Shaping a minibinder against a Nitrospirota deaminase domain

The starting design is a 64-residue minibinder that rests its third and fourth helices against a CMP/dCMP-type deaminase domain-containing protein from Nitrospirota. All structures here are computed, and each outcome reflects a prediction about the interface rather than a measurement.

Target sequence: MTDADFMRLAIQAAWQGLEKGEMPFGASIVRRGQVVAVAHNSAKANLDTTSHAEVQAIREASRQVKALELTGATLYATCEPCPMCFTACLWAKLGRIVYACRIEDAAQSGIWQIPISSGQMKQLGRSTIKLVGGVLREESLKLFESWSRGETRPGT

Starting design: DLEEKVKKAIKTEEFKKMSISARVLVELFLEALKSGNKEKQKEFDELLKKNGKFTIEELLKRLS

Here is the predicted structure of the unmutated complex.
């Protein structure tokens, strides 16, 4: 399976969250070739503003591997992590973040994001975490389009 | 016919109560059925067994 395949897991999770009325964000975590988490935003269901897809995925992955540290793991996020989620990735010792859309893409669709990029967070935090953007960006943009129009994905 | 059975399974209340990873993998399996991609059908079914603890075949037996 490829980075695109693992990103599709995150995108599909985001669609499921959107159908439940959550913000259109998904994440998956892969460690040593194994999927150890698939999550979506659950802030409304949990009454918890920190229940972003990335934070939910990290929590699930730690429970699955029974460890605080996710060394060597990759997070796949449908959108570039905000500063909170980026920092959560650093605390979890993730090796790599792959994202589809940028923070600017969410903002252009009407979803406010703290305007601090993952690249800025990496530089200022002196992190060695690897960042890869743009993976399935066009597929992920459809989430924001659907959200802004109040639509769910047809045929699901 | 398999495609229709999976479509019906996705609409059940039992499916809606499943884990996020299980529901995601069943939905991606359905997309692979629609596209005729047998390699992805196998990959998603294997992941479903590992993460969701059942295959597509087992799911359909439980829900029918």
């Amino acid at each position: 399976m490829t980075d695109a395949d693992f990103m599709r897991l995150a995108i599909q999770a985001a669609w499921q969250g959107l159908e439940k009325g959550e913000m259109p964000f998904g994440a998956s975590i892969v460690r040593r070739g194994q999927v150890v988490a698939v999550a979506h935003n659950s802030a409304k269901a949990n009454l918890d503003t920190t229940s972003h897809a990335e934070v939910q995925a990290i929590r699930e992955a730690s429970r699955q591997v029974k460890a605080l540290e996710l060394t060597g793991a990759t997070l796949y996020a449908t959108c570039e992590p905000c500063p909170m989620c980026f920092t959560a990735c650093l605390w979890a010792k993730l090796g790599r973040i792959v994202y589809a859309c940028r923070i600017e893409d969410a903002a252009q669709s009407g979803i406010w994001q703290i305007p601090i990029s993952s690249g800025q967070m990496k530089q200022l935090g002196r992190s060695t975490i690897k960042l890869v953007g743009g993976v399935l960006r066009e597929e992920s943009l459809k989430l924001f389009e659907s959200w802004s129009r109040g639509e769910t994905r047809p045929g699901t | 016919d398999l495609e229709e059975k999976v479509k019906k399974a996705i609409k059940t209340e039992e499916f809606k109560k499943m884990s996020i990873s299980a529901r995601v993998l069943v939905e991606l399996f359905l997309e692979a059925l629609k596209s005729g991609n047998k390699e992805k059908q196998k990959e998603f079914d294997e992941l479903l067994k590992k993460n969701g603890k059942f295959t597509i075949e087992e799911l359909l037996k439980r829900l029918s």

On helix 3, binder I20 lies against target V38, A39 and H40, while binder R23, V24, E27 and L28 follow the target helix carrying L9, Q12 and Q16. On helix 4, binder K40 forms a salt bridge with target D5, binder L47 touches target M1 and V35, and binder N51 hydrogen-bonds to the backbone of target V35.

Each mutant is compared with the parent sequence, meaning the best design so far. From here on, residues belong to the binder unless marked as the target's.

1. Problem: Do E31->D and L47->I together reduce predicted binding? Solution: Yes, they reduce it, and the parent sequence stays. On helix 3, E31 has no steady contact, and aspartate only grazes target Q12. Isoleucine at 47 meets target M1 and V35, just as leucine does. These contacts do not explain the loss, and neither change can be blamed alone.

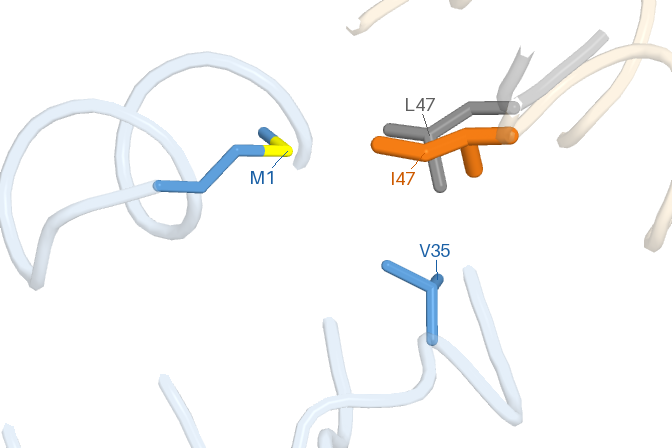
L47->I beside target M1 and V35, with the old side chain gray, the new one orange and target residues blue. Throughout, dashed lines are the polar contacts of just the one model drawn; the text follows the consensus of the predictions, so the two can differ.

2. Problem: Is modelled binding worse or better with V24->A? Solution: Better, and this mutant becomes the parent sequence. Valine touches target L9, Q12, A13 and V38, whereas alanine reaches only target Q12. Although E27 loses its hydrogen bonds, I20 gains contact with target A13 and a backbone hydrogen bond to target Q16, and R23 forms a salt bridge with target E19. The smaller side chain probably lets helix 3 settle more comfortably.

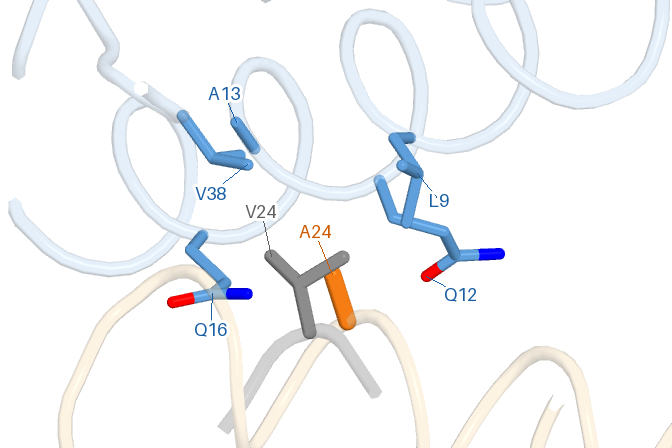
V24->A among target L9, Q12, A13, Q16 and V38.

3. Problem: Would the A24->K mutant be expected to bind better or worse than the parent sequence? Solution: Far worse, so alanine stays. Alanine sits against target Q12, but the lysine mutant cannot be placed reliably. A long, charged side chain probably has no room here.

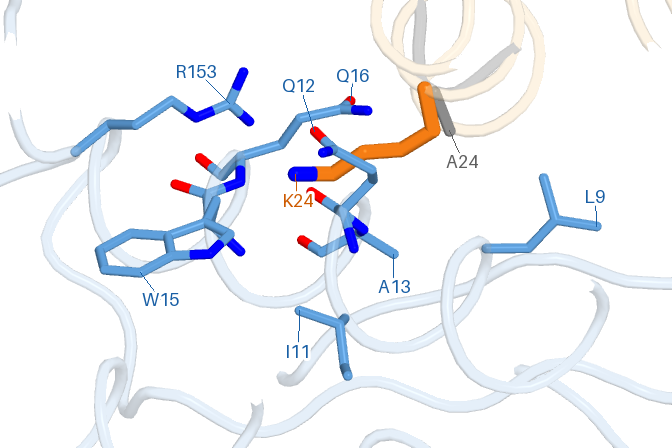
A24->K laid onto the earlier design's pose, near target L9, Q12, A13 and Q16.

4. Problem: Which word fits predicted binding with E43->Q, stronger or weaker? Solution: Neither; it is about equal, and E43 stays. Both side chains touch target M1 from helix 4. Glutamine removes a negative charge near target D5, so that apparent repulsion seems to cost little.

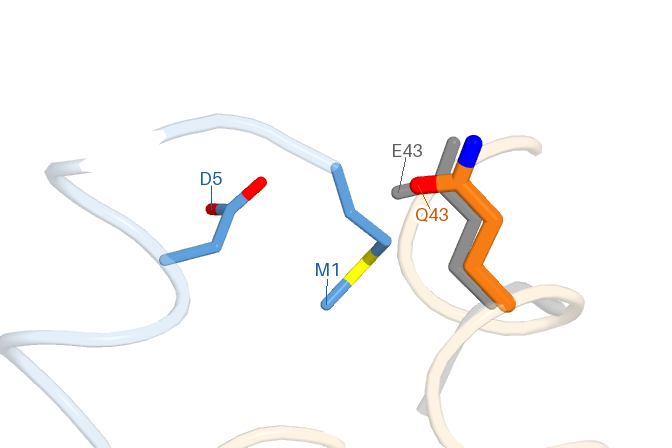
E43->Q beside target M1 and D5.

5. Problem: Does N51->G reduce computed binding? Solution: Yes, sharply, and the change is dropped. Glycine has no side chain to reach the backbone of target V35, and neighbouring K50 also loses its hydrogen bond to target Q34. Asparagine may pin this part of helix 4 to the target strand, and glycine's flexibility could also loosen the helix.

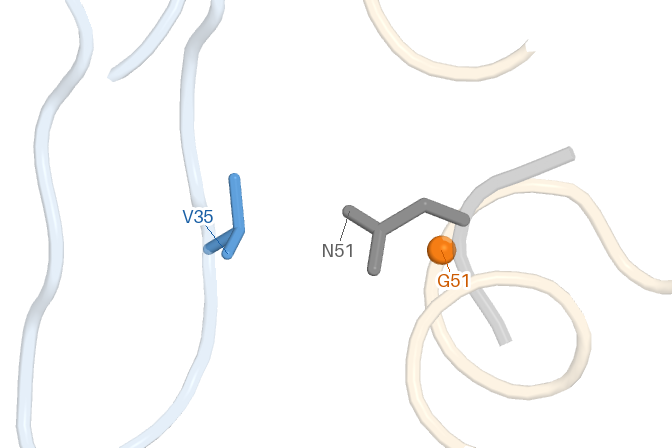
N51->G next to target V35.

6. Problem: Is predicted binding worse or better with E31->Y? Solution: Neither; it is essentially unchanged, and E31 stays. In the parent sequence, glutamate now hydrogen-bonds to target Q12. Tyrosine instead bonds to and rests against target R8. The binder shifts, moving I20 from target A13, Q16 and V38 toward target V35, V36 and E60, with no evident net benefit.

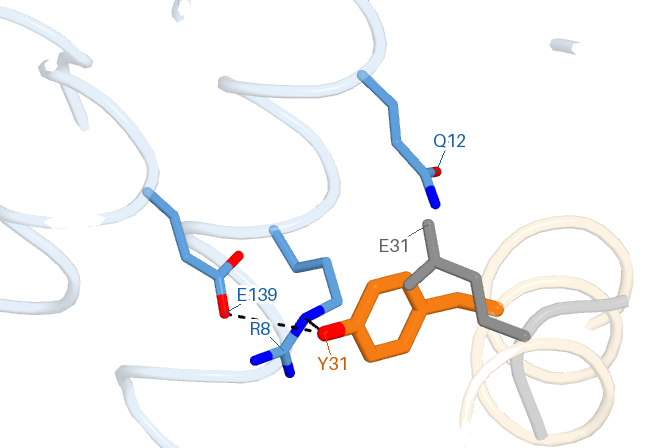
E31->Y with target R8, Q12 and E139.

7. Problem: Is the I20->T mutant predicted to bind better or worse than the parent sequence? Solution: Far worse, so isoleucine stays. Threonine keeps the contacts with target A13, Q16, V38 and A39 but misses target H40. A24 also loses its packing against target Q12, as does K40 against target D5. A smaller, more polar side chain probably covers this largely nonpolar patch poorly.

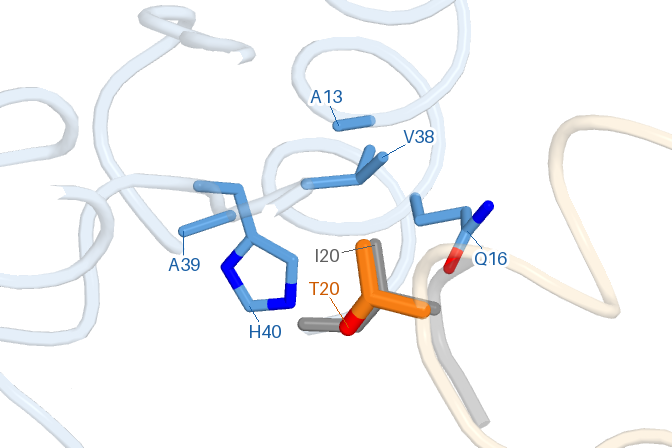
I20->T among target A13, Q16, V38, A39 and H40.

8. Problem: Stronger or weaker: what does L25->A do to modelled binding? Solution: Stronger, and the change joins V24->A in the parent sequence. This helix 3 leucine leans on target L9, which alanine only brushes. A24 leaves target Q12, but L47 now reaches target L9 and E27 regains its hydrogen bond to target Q16. The benefit may come from how the neighbours repack.

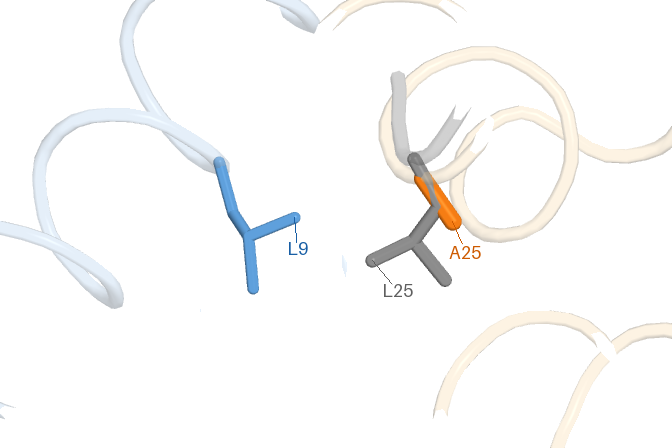
L25->A beside target L9.

9. Problem: Does N51->Y reduce predicted binding? Solution: Yes, greatly, so asparagine stays. Tyrosine still hydrogen-bonds to the backbone of target V35 and adds packing there. However, E27 loses its bond to target Q16, and K50 no longer rests on target Q34. The hydrogen bond alone seems insufficient, perhaps because the bulky ring disturbs the wider fit.

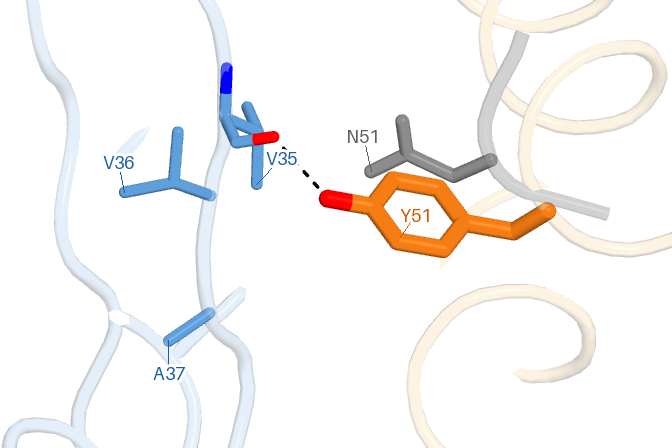
N51->Y along target V35, V36 and A37.

10. Problem: Is computed binding worse or better with E27->Q and K50->R? Solution: Neither; it holds about level, and neither change is kept. Glutamine at 27 touches target Q12 and R153 but gives up glutamate's hydrogen bond to target Q16 and salt bridge with target R153. On helix 4, arginine preserves lysine's contacts with target Q34. Either the lost bonds matter little or the changes offset each other.

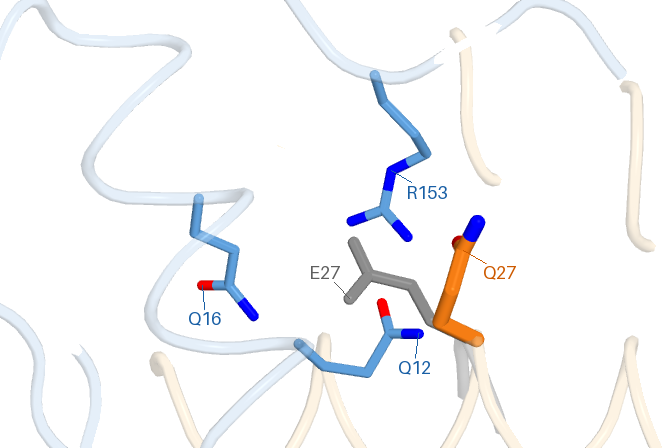
E27->Q with target Q12, Q16 and R153.

11. Problem: Would the I20->M mutant be expected to bind better or worse than the parent sequence? Solution: Much worse, and it is set aside. Methionine touches target A13, Q16, V38 and H40 but loses target A39 and the backbone hydrogen bond to target Q16. The salt bridge from R23 to target E19 goes too. Since methionine is also hydrophobic, isoleucine's compact, branched shape appears to matter.

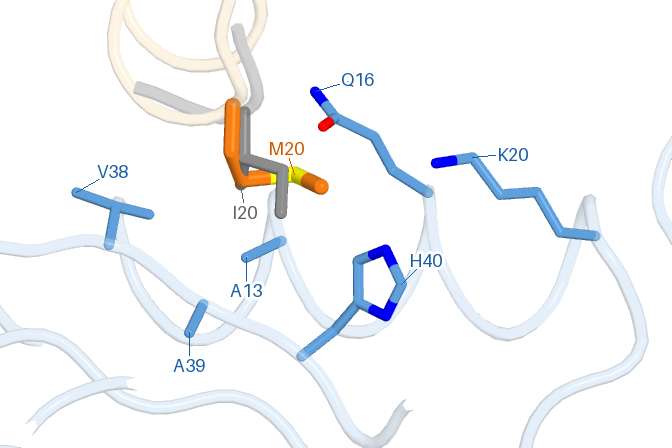
I20->M among target A13, Q16, V38, A39 and H40.

12. Problem: Which describes predicted binding with L28->Y, stronger or weaker? Solution: Far weaker, so the parent sequence stands. Leucine fits against target R8, L9 and Q12, whereas the tyrosine mutant has no dependable docking position. The ring may be too large for the space between the helices.

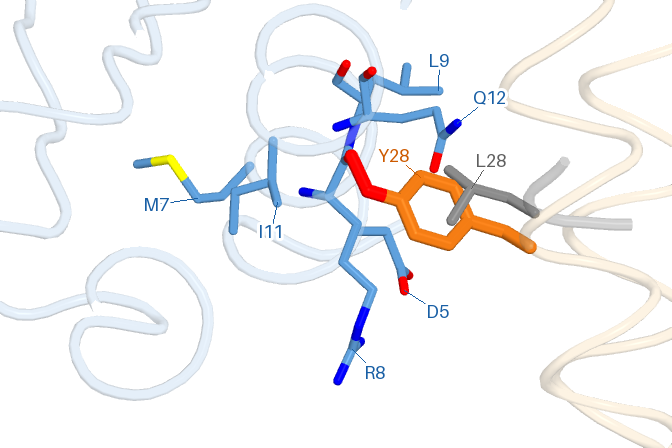
L28->Y near target D5, R8, L9 and Q12.

13. Problem: Does R23->Y reduce modelled binding? Solution: Yes, by a wide margin, and arginine stays. Tyrosine still touches target Q16 and hydrogen-bonds to target R153, but it cannot replace the salt bridge with target E19. Both I20 and E27 lose their hydrogen bonds to target Q16. These losses seem to outweigh any relief from removing a positive charge near target K20 and R153.

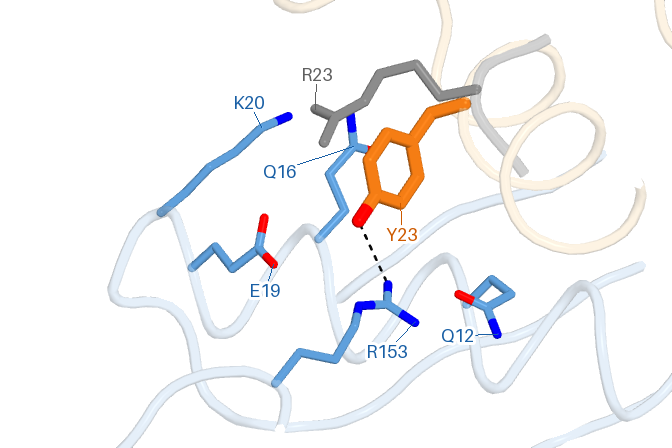
R23->Y with target Q16, E19, K20 and R153.

14. Problem: Is predicted binding worse or better with I20->K? Solution: Far worse, and the change is discarded. Isoleucine nestles among target A13, V38, A39 and H40, while lysine leaves the binder's placement uncertain. Burying a charge on that patch is probably costly.

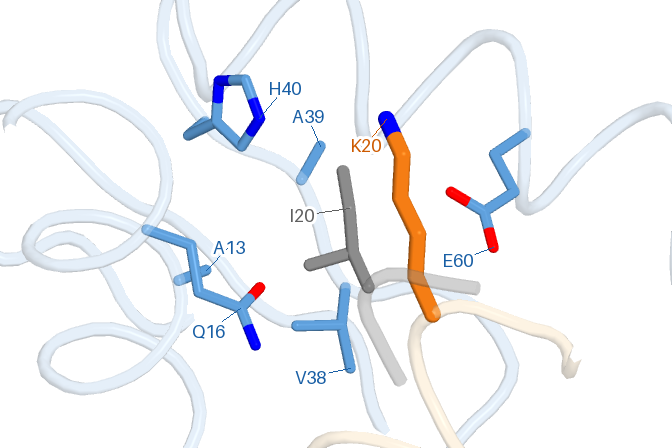
I20->K near target A13, V38, A39, H40 and E60.

15. Problem: Is the R23->E mutant predicted to bind better or worse than the parent sequence? Solution: Worse, so R23 remains. Glutamate keeps contact with target Q16, but the salt bridge to target E19 disappears, along with the bond from E27 to target Q16. As with tyrosine, this suggests that pairing with target E19 is worthwhile despite the positive charges nearby.

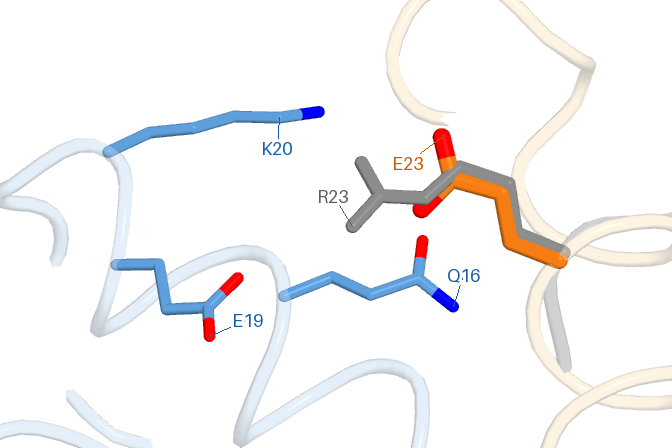
R23->E beside target Q16, E19 and K20.

16. Problem: Stronger or weaker: how does computed binding respond to E31->W and K40->R? Solution: Weaker, and both changes are dropped. Tryptophan trades the hydrogen bond to target Q12 for contact with target R8. Arginine keeps the salt bridge to target D5 but loses lysine's packing there and sits near positively charged target R8. The binder shifts, drawing I20 from target A13, Q16 and V38 toward target V35, V36 and A37. Either change could be responsible.

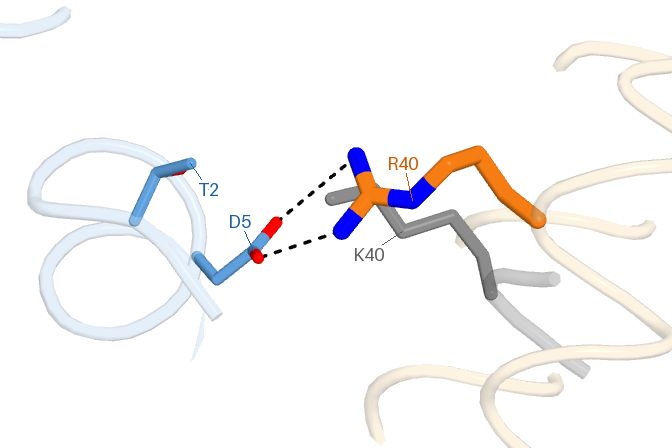
K40->R beside target T2 and D5.

17. Problem: Do L47->M and N51->I reduce predicted binding? Solution: Yes, they reduce it, and neither is kept. Methionine retains leucine's contacts with target L9 and V35 and adds target M1. Isoleucine touches target V35, but its side chain cannot hydrogen-bond to the backbone. E27 loses its bond to target Q16, and K50 its packing against target Q34. Losing asparagine is a plausible cause, though this pair does not isolate it.

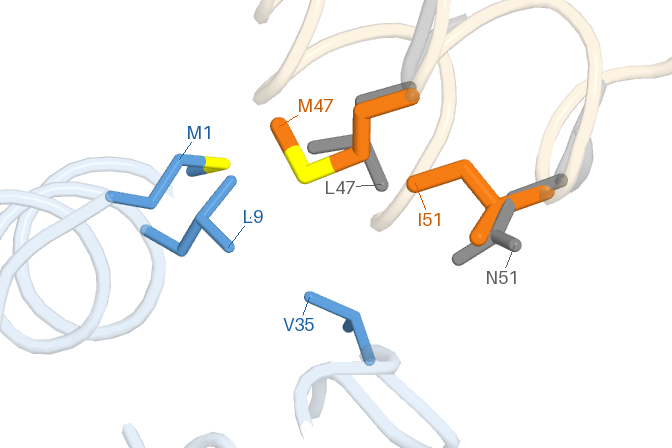
L47->M and N51->I with target M1, L9 and V35.

18. Problem: Is modelled binding worse or better with K40->Y? Solution: Much worse, so lysine stays. Lysine lies against target D5 and pairs with its charge, whereas the mutant yields no trustworthy arrangement. A neutral ring cannot make that salt bridge and may also fit poorly.

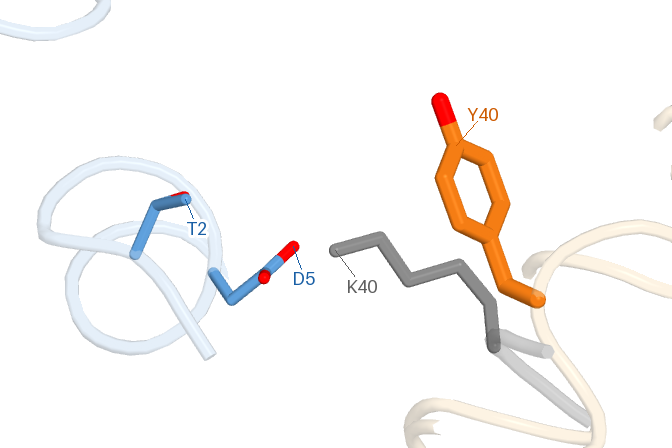
K40->Y near target T2 and D5.

19. Problem: Would the mutant with A25->I and L28->V be expected to bind better or worse than the parent sequence? Solution: Better, and both changes are kept. Isoleucine rests against target L9, which alanine only skims. Valine keeps leucine's contacts with target R8 and L9 but releases target Q12. A24 and helix 4's F44 now meet target L9, while L47 exchanges it for target M1. Redistributing bulk may improve the fit, though neither change can be credited alone.

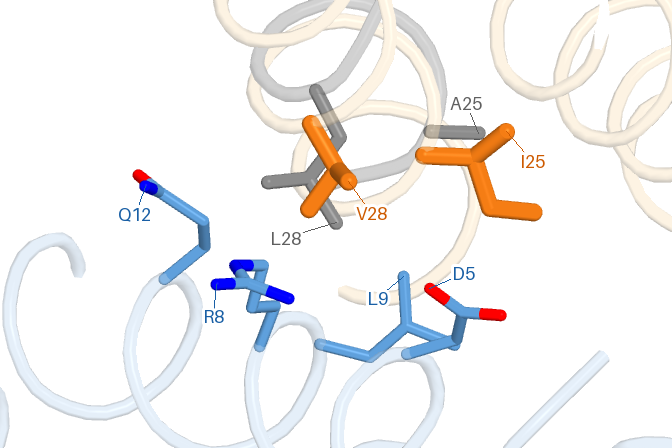
A25->I and L28->V with target D5, R8, L9 and Q12.

The best design overall is mutant 19, which differs from the start by V24->A, L25->I and L28->V and is predicted to bind far better, with a confidently modelled interface.

Final design: DLEEKVKKAIKTEEFKKMSISARAIVEVFLEALKSGNKEKQKEFDELLKKNGKFTIEELLKRLS

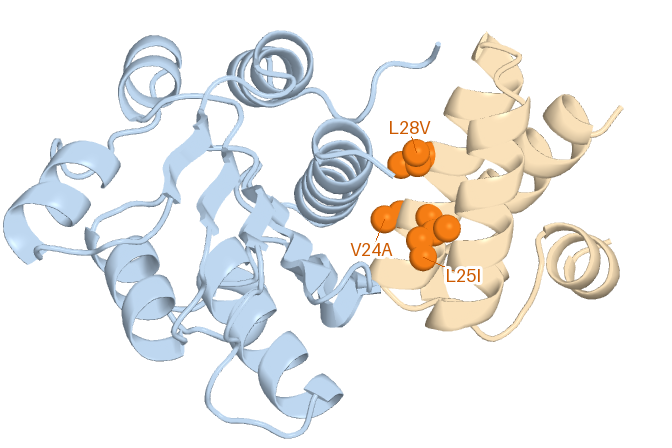
The whole final complex, with the target pale blue, the binder pale orange and side chains that differ from the start as orange spheres.

Against this target, the predictions favor closely fitted nonpolar side chains flanked by polar anchors. Binder position 20 calls for isoleucine against target A13, V38, A39 and H40, where threonine, methionine and lysine all fare far worse. Position 24 does best with little bulk, as alanine. Isoleucine at 25 and valine at 28, favored as a pair, join A24 and F44 around target L9.

The favored anchors are arginine at 23 for target E19, lysine at 40 for target D5, and asparagine at 51 for the backbone of target V35. There is more freedom elsewhere, since E43->Q, E31->Y and the pair E27->Q and K50->R leave predicted binding about level. The predictions argue against lysine at 24, tyrosine at 23, 28, 40 or 51, glutamate at 23, and glycine at 51.